# Reading a rubredoxin interface through substitutions

Target, a rubredoxin from Actinomycetota: MKLKHICEVCGREDILTPKEAFDAGWDYPPEMGTFGIVSQRTCPNCPINKTVWWKIAVEHKSPSTLPDEDKAVIERILHEPESILVDE

Starting minibinder, 64 residues: GRPSREEFLRMAREAFRPYGEENFERFASDENVVQAFYDEVNLGPSREEMELRLMYLARKFARQ

The binder's third and fourth helices face the target. They meet a helical patch containing target W53, W54, A57 and V58, and reach target F22 and loop residues including D27 and P47.

Every structure here, and every gain, loss or tie, is computed rather than measured. All substitutions are in the binder, and each mutant is compared with the template, the best design so far.

## N32E

Binder N32 rests against target V58 and hydrogen-bonds to H60. Can glutamate do the same job?

Result: The mutant is predicted to bind more weakly. It has no reliable modelled pose, so the cause is unclear.

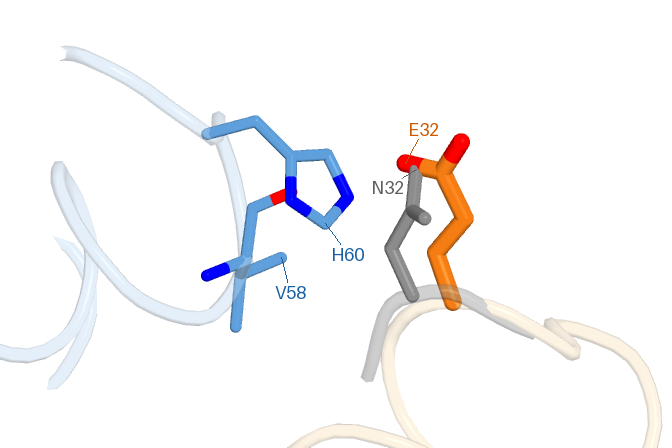
N32E beside target V58 and H60, with the old side chain gray, the new one orange and target residues blue. In every panel, a dashed line is a polar contact in that particular model; a bond that most other predictions lack is treated as absent in the text.

## A36W and Q64R

Binder A36 lies against target W53 and A57, while Q64 touches target P47. What happens when both grow?

Result: Computed binding goes down sharply, and the pose is uncertain. Tryptophan may crowd the alanine's space, but either substitution could be responsible.

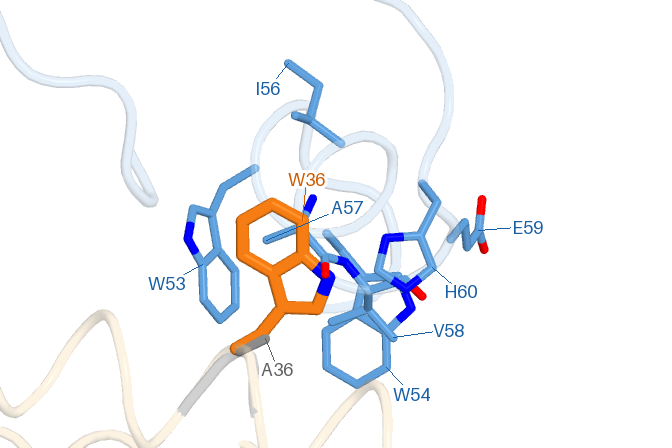
A36W laid onto the earlier design's pose, near target W53, W54 and A57.

## E40L

Binder E40 only grazes target S39, Q40 and W53. How does leucine compare?

Result: This mutant is predicted to bind much more tightly and becomes the template. L40 settles against target S39 and W53, while binder K60 gains contacts with target C46 and I48. A nonpolar side chain probably suits the tryptophan's broad ring better than a charged one.

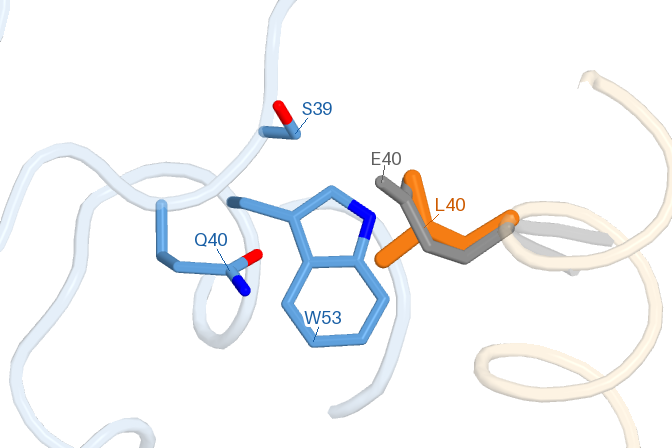
E40L beside target S39, Q40 and W53.

## L52R

Binder L52 has no consistent target contact. What does a long, positive side chain do here?

Result: The mutant comes out far behind in the prediction. R52 forms a salt bridge with target E31, so the contacts do not explain the loss.

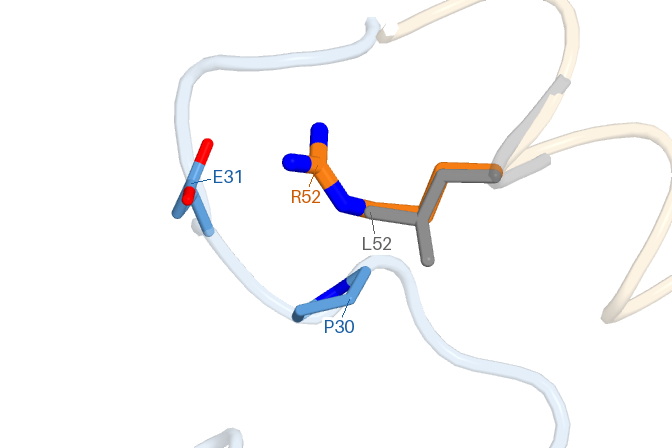
L52R near target P30 and E31, with the old binder laid onto the new pose.

## Q35R and L40E

Binder Q35 makes no lasting target contact, and L40 touches target S39 and W53. How do two charges fare in their place?

Result: The pair is expected to reduce affinity greatly. R35 finds no steady partner, and E40 keeps only W53. Losing leucine is a plausible cause, though arginine may contribute.

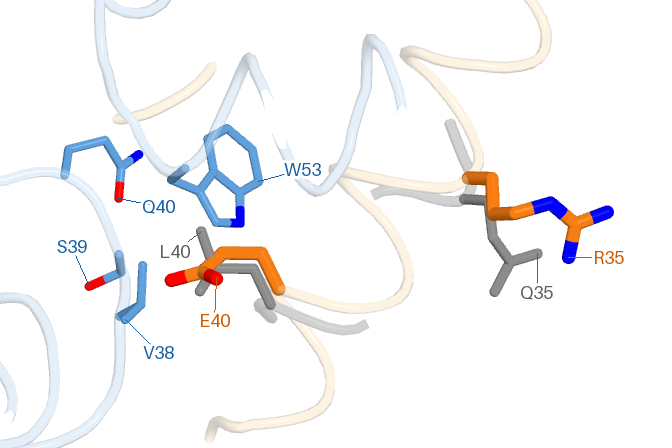
L40E and Q35R, with target V38, S39, Q40 and W53.

## V33L and Q64M

Binder V33 touches target W54, while Q64 now lies against target N49 and hydrogen-bonds to its backbone. What if both become leucine and methionine, respectively?

Result: Computed binding falls steeply. L33 adds target V58, which binder N32 loses, and M64 spreads across target P47, I48, N49 and W54 without the hydrogen bond. The broader contact leaves the drop unexplained, and neither substitution can be singled out.

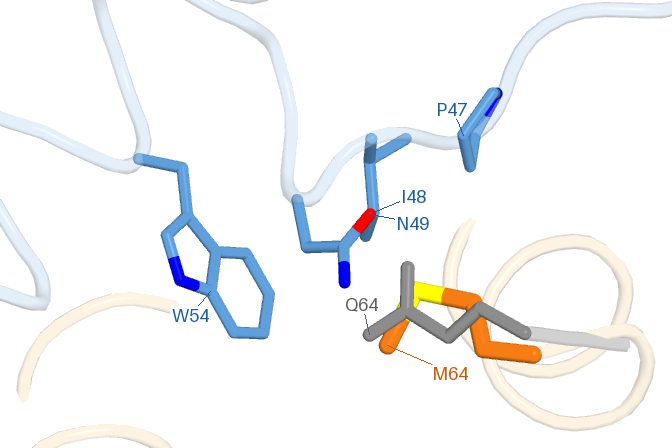
Q64M among target P47, I48, N49 and W54.

## L40K

Binder L40 sits against target S39 and W53. Can lysine, with its long carbon stem, stand in?

Result: The mutant is predicted to bind far more weakly. K40 keeps W53 and hydrogen-bonds to target Q40, but loses S39. Placing a charge here probably costs more than the bond repays.

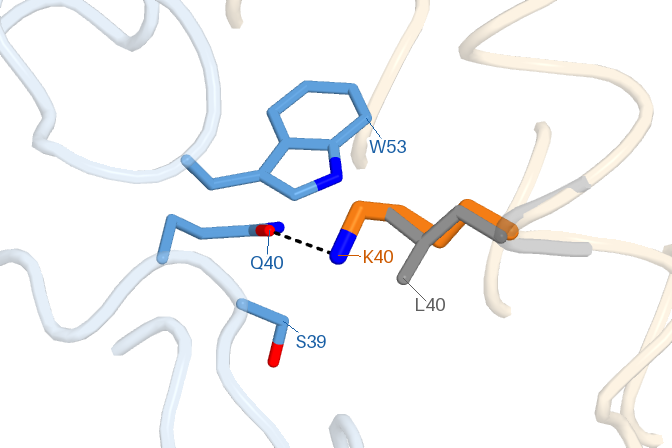
L40K beside target S39, Q40 and W53.

## Q64L

Binder Q64 touches target N49 and bonds to its backbone. What does leucine do at the chain's end?

Result: The substitution is expected to enhance affinity and is carried forward. L64 contacts target N49 and W54, and binder R63 gains a hydrogen bond to the target's P44 backbone. Leucine's fit against the tryptophan may outweigh the lost bond, although methionine also reached W54 in a double mutant that fell behind.

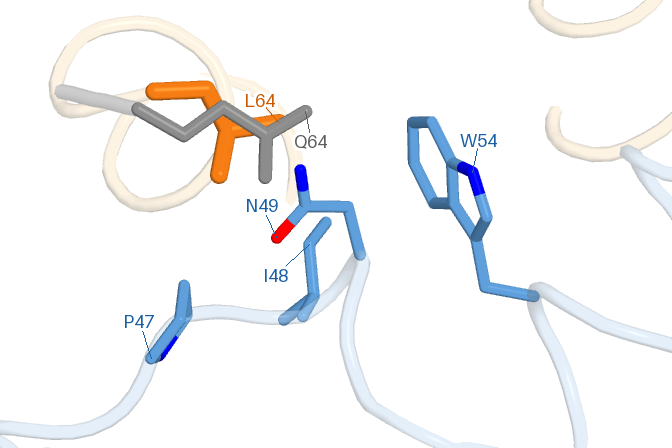
Q64L among target P47, I48, N49 and W54.

## L43Q and Y56Q

Binder L43 brushes target I37, and Y56 rests on target F22 and M32. How do two glutamines compare?

Result: The mutant comes out ahead in the prediction and is the new template. Q43 lies against I37. Q56 touches target F22 and D27 and hydrogen-bonds to the backbone of W26 and Y28. Binder P45 gains target G33, while binder E48 and E49 approach the similarly charged target E31. An amide suits exposed loop backbone, which may explain the gain, but the two substitutions share the credit.

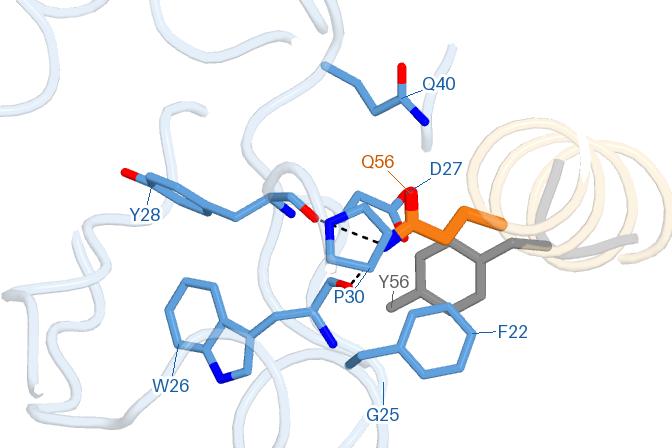
Y56Q beside target F22, W26, D27 and Y28.

## L52Y

In this template, binder L52 touches target F22 and P30. Does an aromatic ring suit that spot?

Result: Computed binding goes down. Y52 retains F22 but loses P30, and binder P45 leaves target G33. The ring may fit this space less well than leucine.

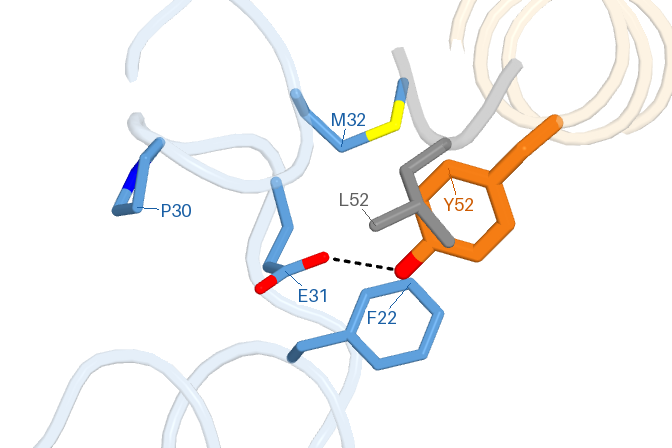
L52Y near target F22, P30 and E31.

## L57T

Binder L57 leans on target W53. What follows from a smaller, more polar threonine?

Result: Weaker binding is predicted. T57 has no stable target contact, probably because it is too short to reach the tryptophan.

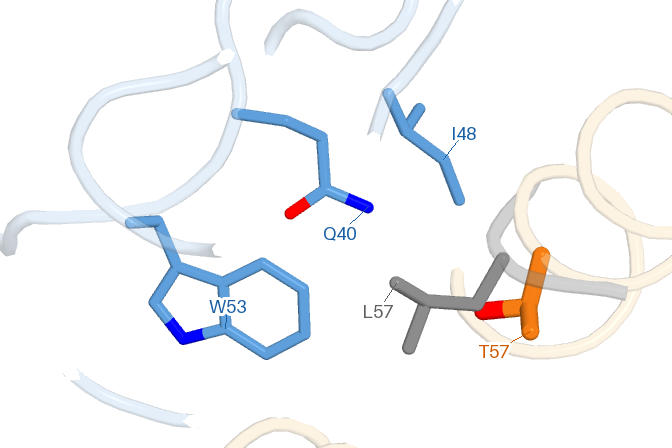
L57T near target Q40, I48 and W53.

## L40E

Binder L40 still touches target S39 and W53. How does glutamate fare alone in the present template?

Result: The mutant falls behind in the prediction. E40 touches W53 and hydrogen-bonds to both S39 and W53. As with lysine, the added bonds apparently cannot replace leucine's nonpolar fit.

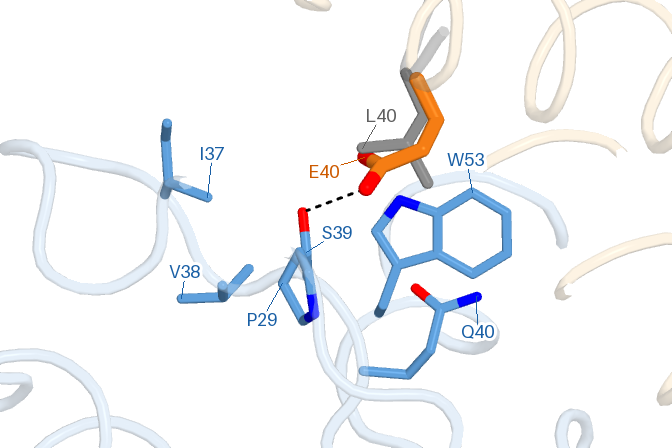
L40E near target V38, S39, Q40 and W53.

## E49M and L57I

Binder E49 touches target P30, bonds to the T34 backbone and sits near the negative E31. Binder L57 contacts target W53. What do methionine and isoleucine make of these positions?

Result: A large drop in affinity is expected. M49 removes a like-charge pairing and touches E31, but loses P30 and the backbone bond. I57 loses W53 and only skims target Q40 and I48. Either loss could matter.

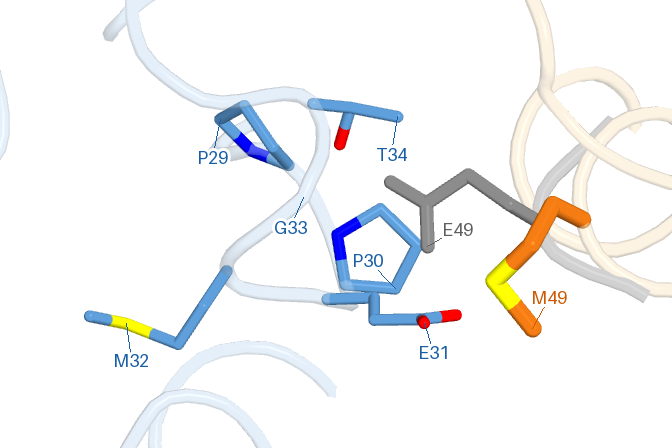
E49M beside target P30, E31 and T34.

## Q43I

Binder Q43 rests against target I37. What if isoleucine meets isoleucine?

Result: Computed binding is about the same, and the template keeps Q43. I43 also touches I37, though binder P45 loses target G33. This position seems to accept either polar or nonpolar chemistry.

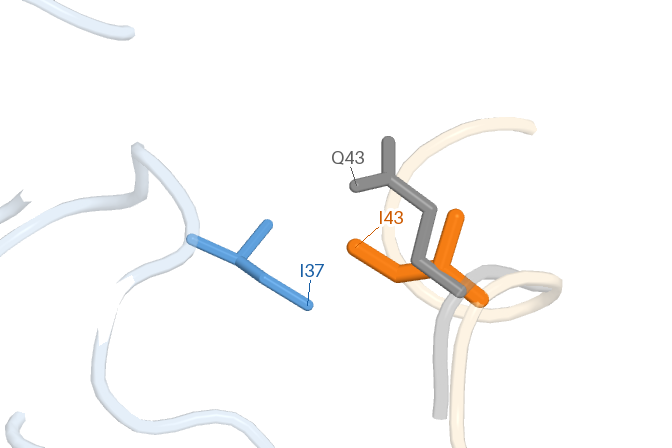
Q43I beside target I37.

## L52E

Binder L52 contacts target F22 and P30. How does a negative side chain behave here?

Result: The substitution is expected to reduce affinity. E52 loses both contacts and lies near the negative target E31. Repulsion may contribute, but arginine also fell behind on an earlier template, suggesting that leucine's shape and nonpolar character matter more than the sign of the charge.

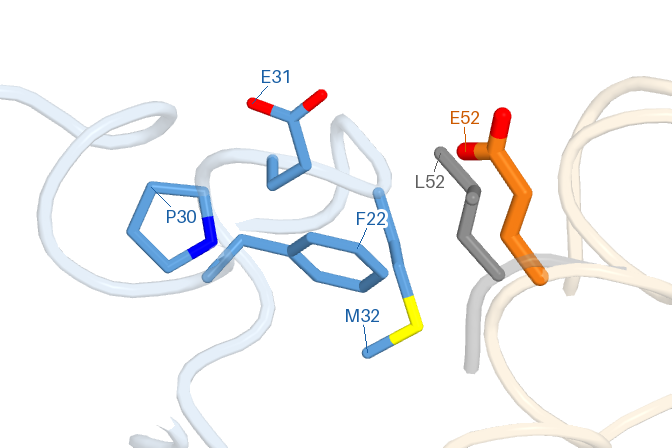
L52E near target F22, P30 and E31.

## R59F

Binder R59 lies against target G25. Can phenylalanine take its place?

Result: The mutant comes out well behind in the prediction. Its pose is too uncertain to show why.

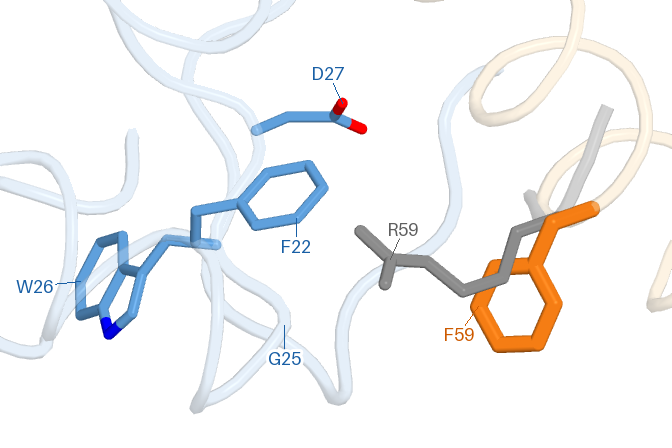
R59F near target F22, G25, W26 and D27.

## L40A

Binder L40 spans target S39 and W53. Is a small nonpolar side chain enough?

Result: The mutant is predicted to bind more weakly. A40 keeps W53 but loses S39, suggesting that this position needs leucine's bulk as well as its lack of charge.

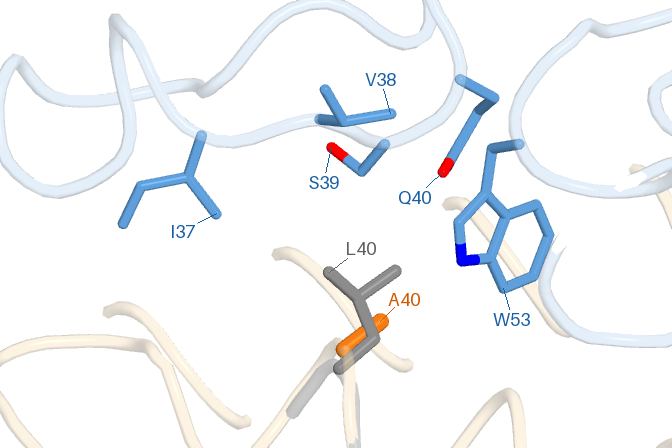
L40A beside target S39, Q40 and W53.

## Q56K

Binder Q56 touches target F22 and D27 and bonds to the backbone of W26 and Y28. What does lysine do near that aspartate?

Result: Computed binding goes down sharply. K56 touches target F22 and M32, as tyrosine did, with no salt bridge to D27 and neither backbone bond. Glutamine's amide can both donate and accept hydrogen bonds, which probably suits this loop better.

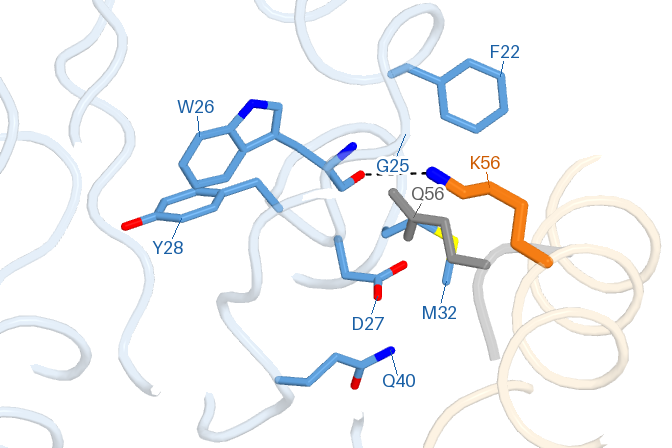
Q56K near target F22, W26, D27, Y28 and M32.

## What this target wants from a binder

The best design carries E40L, L43Q, Y56Q and Q64L. It has a confidently modelled interface and is predicted to bind much more tightly than the start.

Final sequence: GRPSREEFLRMAREAFRPYGEENFERFASDENVVQAFYDLVNQGPSREEMELRLMQLARKFARL

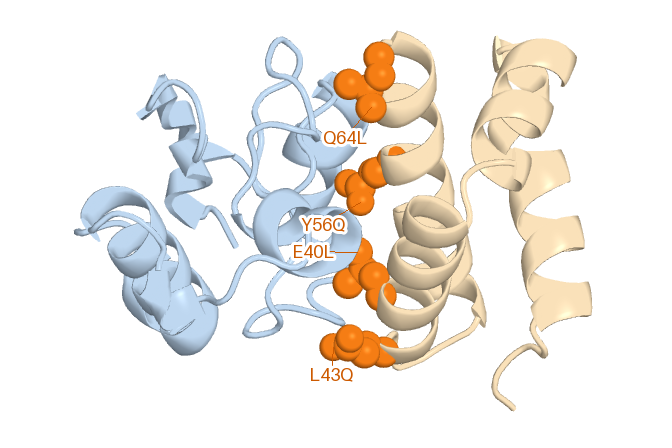
The final complex, with the target pale blue, the binder pale orange and side chains that differ from the start as orange spheres.

The predictions favor nonpolar cover for the target's W53 and W54. Binder L40 and L57 meet W53 alongside A36 and F37, while L64 joins V33 and F61 at W54. Position 40 has the clearest preference, with leucine ahead of glutamate, lysine and alanine. Binder position 52, by target F22 and P30, also favors leucine.

Along the target's loops, the predictions favor polar side chains that reach the backbone, such as binder Q56 at target W26 and Y28. Binder K60, never substituted, adds backbone bonds and a salt bridge to target D27. Binder N32 and R59 are best retained on this evidence, while position 43 accepts glutamine or isoleucine.

The predictions argue against charge at binder positions 40 and 52, tyrosine at 52, lysine at 56 and threonine at 57. Above all, they discourage trading a well-fitted leucine for a new hydrogen bond or salt bridge.